Antibody variants against an AlpA family transcriptional regulator

The starting design is an antibody Fv modelled against an AlpA family transcriptional regulator from Micromonosporaceae, possibly a single domain of it. All structures and effects on binding described here are computed predictions, not measurements.

Target: MRLVALSDIAEMLGGVSRTRATEITNRATFPAPIDTVASGRVRVWARADVEAWIRAHRPSQRVDEQ

Starting design: VH: EVQLVESGGGLVQPGGSLRLSCAASGYTFTSLYTHWVRQAPGKGLEWVGMIDPATGGTRFNPNFKDRFTISADTSKNTAYLQMNSLRAEDTAVYYCATSSRKLLDLQYWGQGTLVTVSS VL: DIQMTQSPSSLSASVGDRVTITCKSSQSVYDDFDKKNFLAWYQQKPGKAPKLLIYWASSLQSGVPSRFSGSGSGTDFTLTISSLQPEDFATYYCQQYYLYPLTFGQGTKVEIK

Here is the predicted structure of the unmutated complex.
């Protein structure tokens, strides 16, 4: 299982800001983090869950990547 | 028929601990999120947190994260709310409720279980 | 956190009256991915769990009488009961499910004369 943190998710979303990625990961539709690291300070998600969410919600955003 | 049955409520002293159970039936337990919502006597509804039983992933209302934990046992179709360091203001009816991953309103609710924190 | 404010806190009305309850969120609950307002309304009778009435601000839950309707967008929402019935005595809550933590309004108690 590959894991991703907020900075990885920002890149997966097409290089959005930290503020935008934080907002998106707090949306109720966004998958819950499956664990935390760095003494509970860093949330981590399964990469496959994040990819599935992106496909279901914003497939065109991924096409605009330069 | 979807059913949620809370249990484990009762009288507990301040500083004590209590584990609530939410027994689920009538649906695939891992297909829906399970939420805990509480209501102090004569007061409104307050969301406590949730679990995705398929992954074990959780989210919490920040007011409870350090004192409360949520878990699930998929072999028993049961979610749990572990409450520690209980205070008088934690006195409430505690409900479990379900939502889908896409439609996050709380469609099915249990009957609630009363927790009274009093010396 | 998104704060939800309902108005009024309570009201009394006669059977057959049109009743309007408002709910204001401290920030937009409109999801630009799904193109929906992530707002729900619940009815709660004394000693019972809440019952879902409305989701996506205006969609009527199955089994809920058509006299209930929801409207609004962004931050301002309304629950309307077009002709109040004796069984509509209850407390009503709005709830946003756009961002965690999920939050409810403080409730509106409807009393029937």
């Amino acid at each position: 299982m590959r894991l991703v943190a907020l900075s990885d998710i920002a890149e997966m979303l097409g290089g959005v800001s930290r503020t935008r990625a934080t907002e998106i990961t707090n949306r109720a539709t966004f998958p819950a983090p499956i664990d935390t690291v760095a003494s509970g300070r860093v949330r981590v998600w399964a990469r496959a869950d994040v990819e599935a969410w992106i496909r279901a919600h914003r497939p065109s955003q991924r096409v605009d990547e330069q | 028929e979807v059913q949620l049955v809370e249990s484990g409520g009762g009288l507990v002293q301040p500083g004590g601990s209590l584990r609530l159970s939410c027994a689920a039936s009538g649906y695939t337990f891992t297909s829906l999120y399970t939420h805990w919502v509480r209501q102090a006597p004569g007061k409104g509804l307050e969301w406590v947190g949730m679990i995705d039983p398929a992954t074990g992933g959780t989210r919490f209302n920040p007011n409870f994260k350090d004192r409360f934990t949520i878990s699930a046992d998929t072999s028993k179709n049961t979610a749990y709310l572990q409450m520690n360091s209980l205070r008088a203001e934690d006195t409430a009816v505690y409900y479990c409720a379900t939502s889908s991953r896409k439609l996050l309103d709380l469609q099915y609710w249990g009957q609630g279980t009363l927790v009274t924190v009093s010396s | 956190d998104i704060q939800m404010t309902q108005s009024p806190s309570s009201l009394s009305a006669s059977v057959g009256d049109r009743v309007t309850i408002t709910c204001k969120s401290s920030q937009s609950v409109y999801d630009d991915f799904d193109k929906k307002n992530f707002l729900a309304w619940y009815q709660q009778k004394p000693g019972k769990a809440p019952k879902l009435l409305i989701y996506w601000a205006s969609s009527l839950q199955s089994g809920v009488p058509s006299r209930f309707s929801g409207s609004g967008s962004g931050t301002d929402f309304t629950l309307t009961i077009s002709s109040l019935q004796p069984e509509d005595f209850a407390t009503y809550y709005c709830q946003q499910y756009y961002l965690y933590p999920l939050t409810f309004g403080q409730g509106t108690k409807v009393e029937i004369k």

H: and L: mark the binder's heavy and light chains, numbered sequentially rather than by an antibody scheme. Residues without a prefix belong to the target.

The Fv sits on the target's loop from R27 to P33 and the neighbouring helices. In CDR-H2, H:R59 hydrogen bonds to the loop region's backbone, while H:L104 in CDR-H3 lies against A28 and T29. CDR-L1 and CDR-L3 surround R27, which forms a salt bridge with L:D31. Each variant is built on, and compared with, the best design so far, called the template.

Problem: H:Y33 grazes P31, and L:D31 pairs with R27. H:R59 hydrogen bonds to the backbone of T25, F30 and P31 and rests on A32 and P33. What is the expected effect of H:Y33F+H:R59T+L:D31N on binding?

Solution: It is expected to diminish binding greatly. No reliable complex emerges. Threonine lacks arginine's reach and asparagine lacks aspartate's charge, so either loss could be responsible.

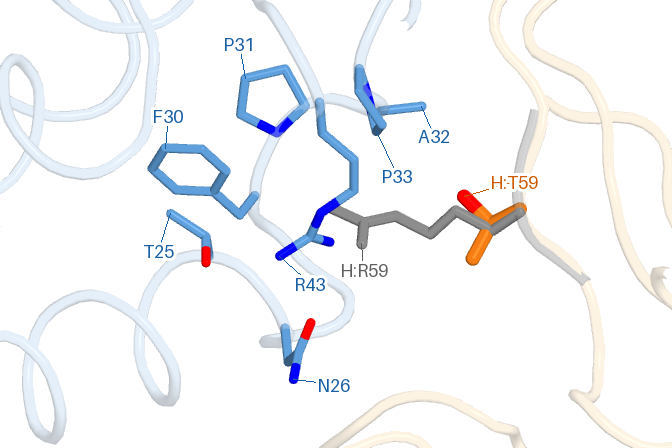
H:R59T, laid onto the earlier pose, near T25, F30 and P31, with the old side chain gray, the new one orange and target residues blue. Each close-up shows one of several predicted models, with close polar atoms joined by dashes; the description keeps to bonds found in a majority of the models.

Problem: In CDR-L1, L:F33 lies against R27, W53, H57 and R58. In CDR-L3, L:Y98 hydrogen bonds to E23, R27 and A28, L:Y100 binds the backbone of N26 and A28, and L:L102 skims A28. Would L:F33L+L:Y98R+L:Y100L+L:L102I strengthen the predicted grip?

Solution: No, the predicted grip is far weaker, and the binder's placement becomes uncertain. Stripping aromatic rings from around R27 while adding a positive charge is a plausible cause.

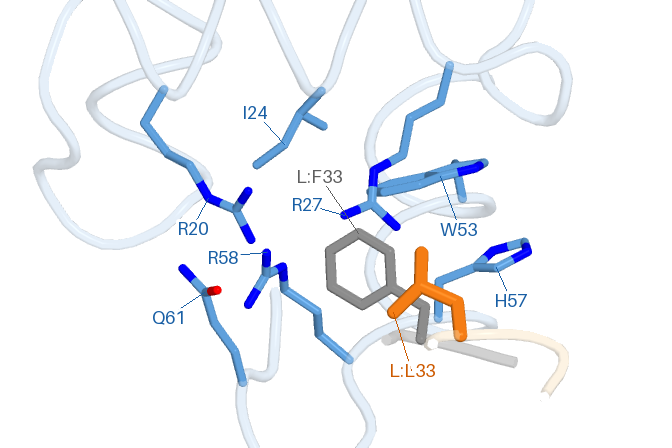
L:F33L with R27, W53, H57 and R58.

Problem: H:R101, in CDR-H3, just reaches T29. Is H:R101F modelled to hold the target as well as before?

Solution: No, it is predicted to hold less well. The phenylalanine finds no lasting partner, and so small a change in contacts does not explain the decline.

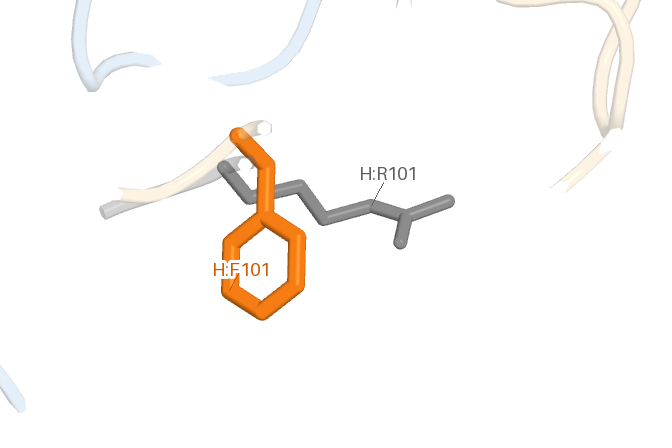
H:R101F, with no target residue close enough to draw.

Problem: Its neighbour H:K102 has no lasting contact with the target. Is H:K102N predicted to bind more strongly?

Solution: No, it is predicted to bind much more weakly, with no dependable docking. The contacts offer no explanation, though an effect on loop shape is possible.

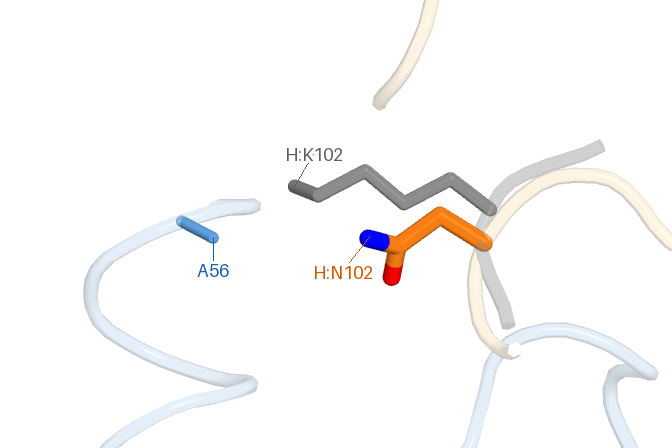
H:K102N with A56.

Problem: H:G57, in CDR-H2, sits lightly against A32, P33 and I34. What is the expected effect of H:G57I?

Solution: It is expected to diminish binding sharply, and the model cannot settle on a complex. A branched side chain may crowd this spot, or the turn may need glycine's flexibility.

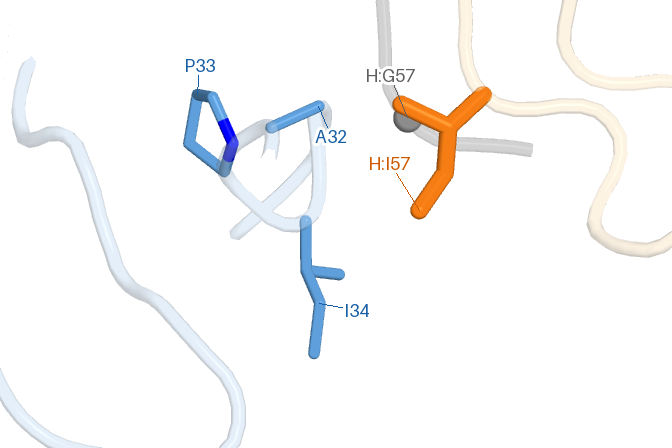
H:G57I with A32, P33 and I34.

Problem: H:T55 brushes I34 and D49, L:D34 brushes T29 and H57, and the L:Y98 side chain hydrogen bonds to E23 and R27. Would H:T55S+L:D34E+L:Y98F strengthen the predicted grip?

Solution: Yes, predicted binding strengthens, and this variant becomes the template. L:E34 hydrogen bonds to H57, probably thanks to its extra length, while H:S55 still brushes I34. L:F98 keeps the ring against R27 and the backbone bond to A28, so the tyrosine hydroxyl seems dispensable here. No single swap can be credited.

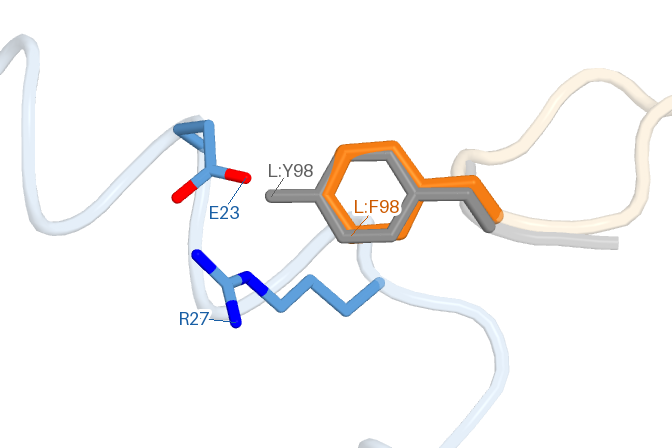
L:Y98F with E23 and R27.

Problem: H:T58 shares a backbone hydrogen bond with P33, L:D31 pairs with R27, L:F33 lies against R27, W53, H57 and R58, and L:L99 covers E23, N26 and R27. Is H:T58L+L:D31Y+L:F33Y+L:L99Q modelled to hold on as well as the template?

Solution: No, its predicted hold is much poorer. L:Y31 meets R27 and H57 and hydrogen bonds to T29, but L:Y33 retains only H57, and H:L58 and L:Q99 make only faint contact. The salt bridges from L:D31 and L:D32 to R27 vanish, as does the L:E34 bond to H57. The added ring probably cannot replace the lost charge pairing.

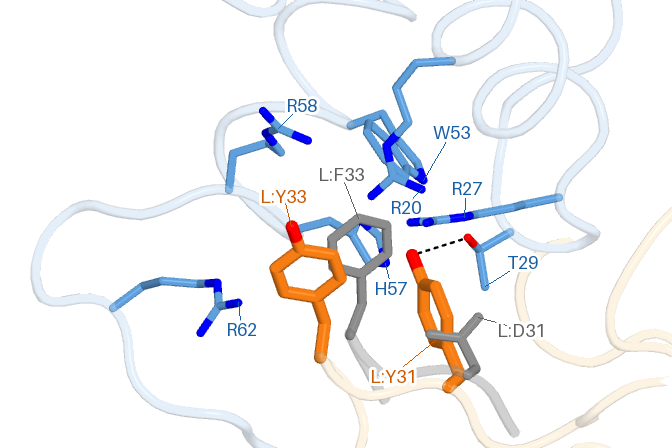
L:F33Y and L:D31Y with R27, T29, W53, H57 and R58.

Problem: The L:F33 ring spans R27, W53, H57 and R58. Is L:F33D predicted to bind more strongly?

Solution: No, it is predicted to bind more weakly. L:D33 pairs with R27 and touches H57, but L:D31, L:D32 and L:F98 lose their interactions with R27. In this template, the new acid seems to displace existing partners instead of adding to them.

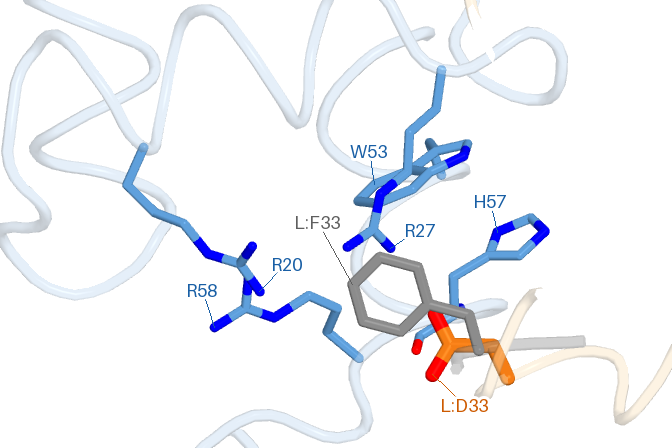
L:F33D with R27, W53, H57 and R58.

Problem: H:L106, in CDR-H3, makes no sustained contact with the target. What is the expected effect of H:L106K?

Solution: It is expected to enhance binding, and the swap is carried forward. The lysine also stays clear of the target. Elsewhere, L:D32 gains a salt bridge to R20 and L:F33 reaches I24, while H:L104 leaves A28 and T29. The benefit appears indirect, perhaps from a shift in how the Fv sits.

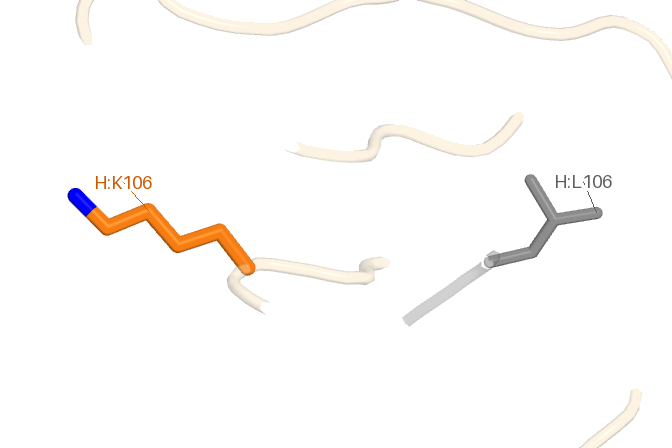
H:L106K, with the old binder laid onto the new pose and no target residue close enough to draw.

Problem: H:R59 binds the target backbone, H:L103 rests on A28, L:F33 meets I24, R27, W53 and R58, and L:L99 covers E23, N26 and R27. Would H:R59F+H:L103W+L:F33V+L:L99W strengthen the predicted grip?

Solution: No, the predicted grip weakens greatly, leaving no trustworthy arrangement. Phenylalanine cannot supply arginine's hydrogen bonds, and the tryptophans may be too bulky, but these effects cannot be separated.

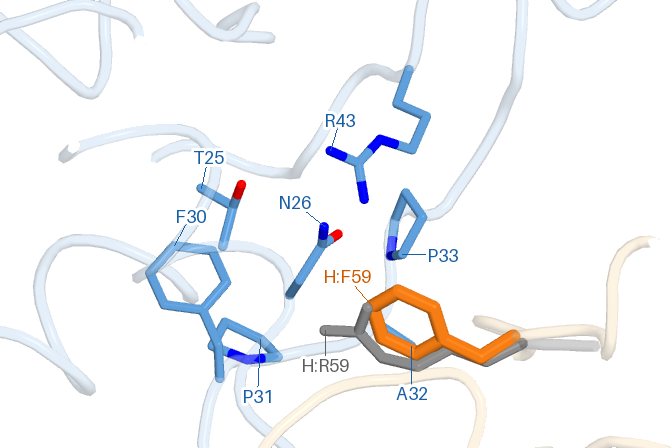
H:R59F with T25, F30, P31, A32 and P33.

Problem: H:Y33 and H:K102 have no regular target partners in this template, H:L103 rests on A28, and L:F33 meets I24, R27, W53 and R58. Is H:Y33I+H:K102N+H:L103P+L:F33D modelled to hold on as well as before?

Solution: Yes, and it is predicted to hold even better, so it becomes the template. L:D33 forms salt bridges with R27 and R58, H:P103 fits against A28 and T29, and H:M50 gains contact with A32. H:N102 skims H57, H:I33 stays clear, and L:D32 comes near the like-charged E23. H:K102N and L:F33D each did harm alone in earlier templates, so their effects appear to depend on the surrounding residues, perhaps including a proline-stiffened CDR-H3.

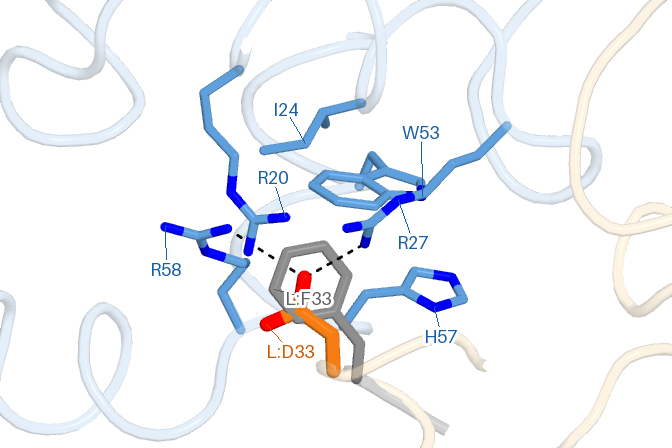
L:F33D with I24, R27, W53 and R58.

Problem: H:G57 still lies lightly against A32, P33 and I34. Is H:G57P predicted to bind more strongly?

Solution: No, it is predicted to bind more weakly, even though proline makes firmer contact with A32 and I34. Together with the isoleucine result, this suggests that glycine's small size or backbone freedom matters more than added contact.

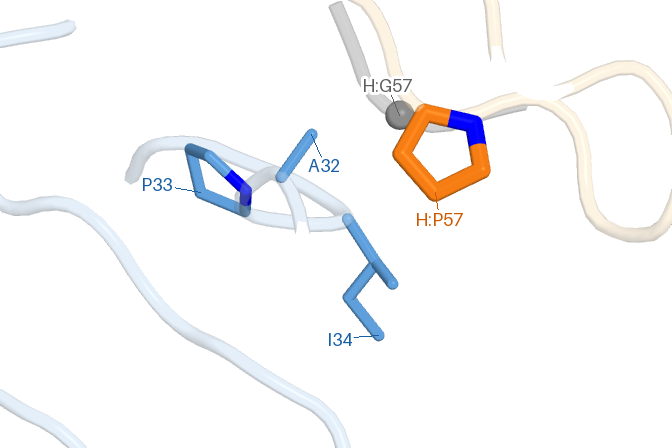
H:G57P with A32, P33 and I34.

Problem: H:S55 grazes I34, H:R59 binds the target backbone, H:R101 grazes A28 and T29, and L:E34 hydrogen bonds to H57. What is the expected effect of H:S55W+H:R59Y+H:R101T+L:E34S?

Solution: It is expected to diminish binding severely, and no credible complex forms. Removing the hydrogen bonding side chains of both H:R59 and L:E34 may loosen the two chains at once.

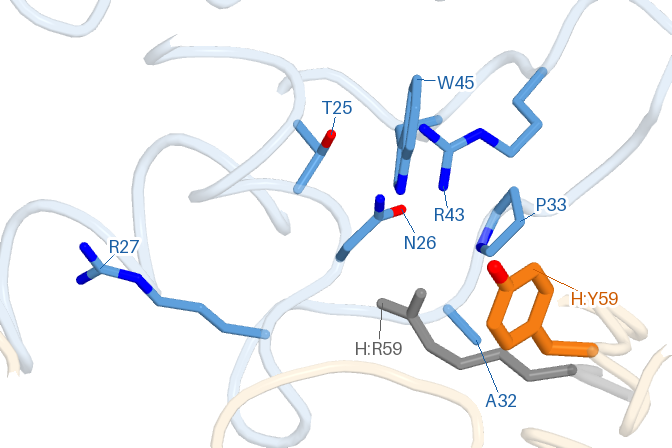
H:R59Y with T25, A32, P33 and R43.

Problem: H:R59 bonds to T25, F30 and P31, L:F38 in CDR-L1 rests on T29, and L:L99 covers E23, N26 and R27. Would H:R59L+L:F38P+L:L99G strengthen the predicted grip?

Solution: No, the predicted grip is far weaker. H:L59 stays against A32 and P33 but makes no hydrogen bonds, L:P38 loses T29, and L:G99 hardly reaches the target. Extra contact between L:Y100 and N26 evidently does not compensate.

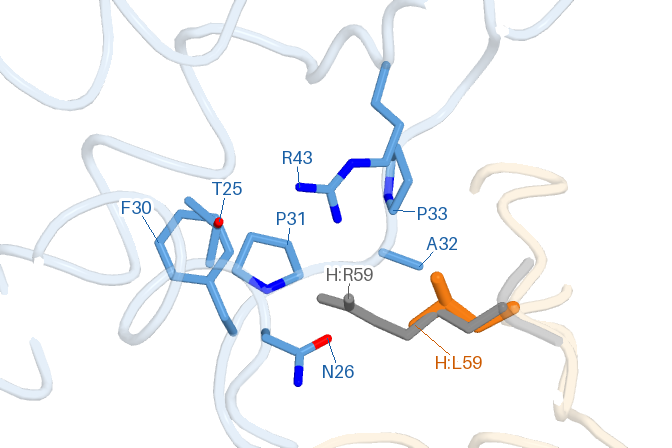
H:R59L with T25, F30, P31, A32 and P33.

Problem: L:Y97, in CDR-L3, only skims A28. Is L:Y97N modelled to hold on as well as the template?

Solution: Yes, about as well by prediction, and the template stays unchanged. Asparagine skims A28 too, although H:P103 loses T29. This position seems to contribute little directly.

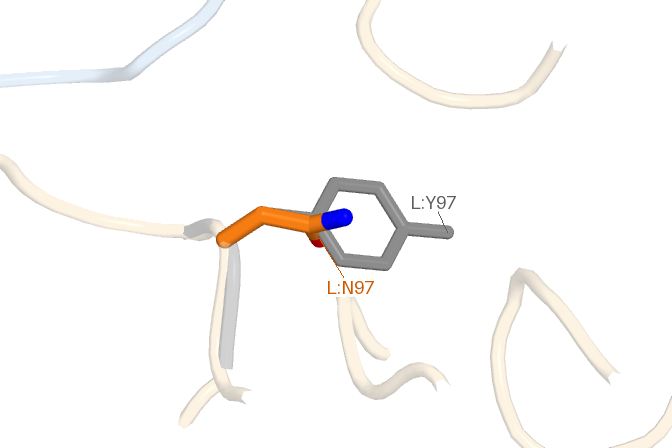
L:Y97N, with no target residue close enough to draw.

Problem: L:D33 pairs with R27 and R58, L:F38 rests on T29, and L:L99 covers E23, N26 and R27. Is L:D33N+L:F38Y+L:L99F predicted to bind more strongly?

Solution: No, it is predicted to bind far more weakly. L:F99 keeps leucine's partners, L:Y38 hydrogen bonds to R27, and L:E34 pairs with R27. However, L:N33 only brushes R58, and L:D32 loses its salt bridges to R20 and R27. Disrupting this charge network is the likeliest cause.

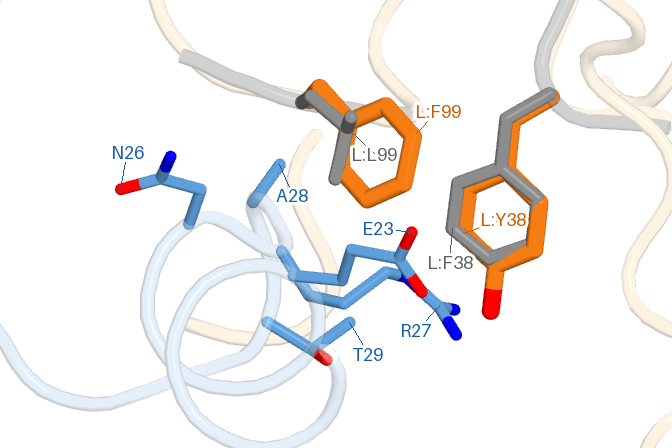
L:L99F and L:F38Y with E23, N26, R27 and T29.

The best design overall carries H:Y33I+H:T55S+H:K102N+H:L103P+H:L106K and L:F33D+L:D34E+L:Y98F. Its interface is modelled with confidence, and its predicted binding is far better than that of the starting design.

Final design: VH: EVQLVESGGGLVQPGGSLRLSCAASGYTFTSLITHWVRQAPGKGLEWVGMIDPASGGTRFNPNFKDRFTISADTSKNTAYLQMNSLRAEDTAVYYCATSSRNPLDKQYWGQGTLVTVSS VL: DIQMTQSPSSLSASVGDRVTITCKSSQSVYDDDEKKNFLAWYQQKPGKAPKLLIYWASSLQSGVPSRFSGSGSGTDFTLTISSLQPEDFATYYCQQYFLYPLTFGQGTKVEIK

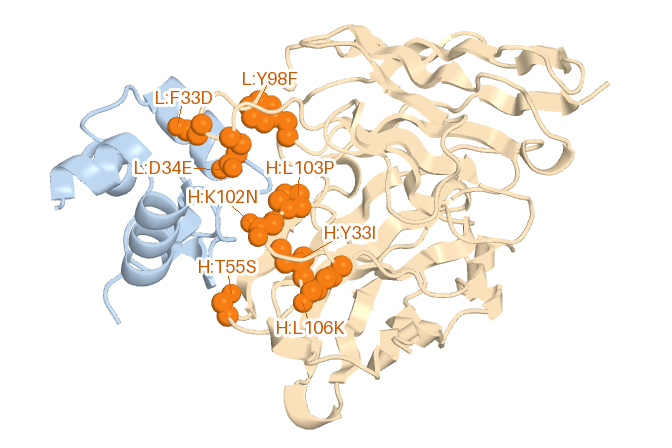
The whole final complex, with the target pale blue, the binder pale orange and side chains that differ from the start as orange spheres.

The predictions favor an acidic CDR-L1 facing the target's basic patch. L:D31, L:D32 and L:D33 engage R20, R27 and R58 between them, while L:E34 hydrogen bonds to H57, although the acid at L:33 appears in an improved design only alongside heavy-chain swaps. In CDR-L3, the preferred arrangement sets L:F98, L:L99 and L:Y100 against R27, with backbone hydrogen bonds to N26 and A28. Nonpolar L:F38, H:P103 and H:M50 cover A28, T29 and A32.

On the heavy chain, the predictions favor arginine at H:59 for bonding to the target backbone, despite nearby R43, along with glycine at H:57 and lysine at H:106. Every variant replacing H:R59 or L:L99 fares far worse, though always with other swaps present. The predictions argue against neutralizing the CDR-L1 acids, putting isoleucine or proline at H:57, and assuming that a CDR-H3 residue is free to change because it does not touch the target.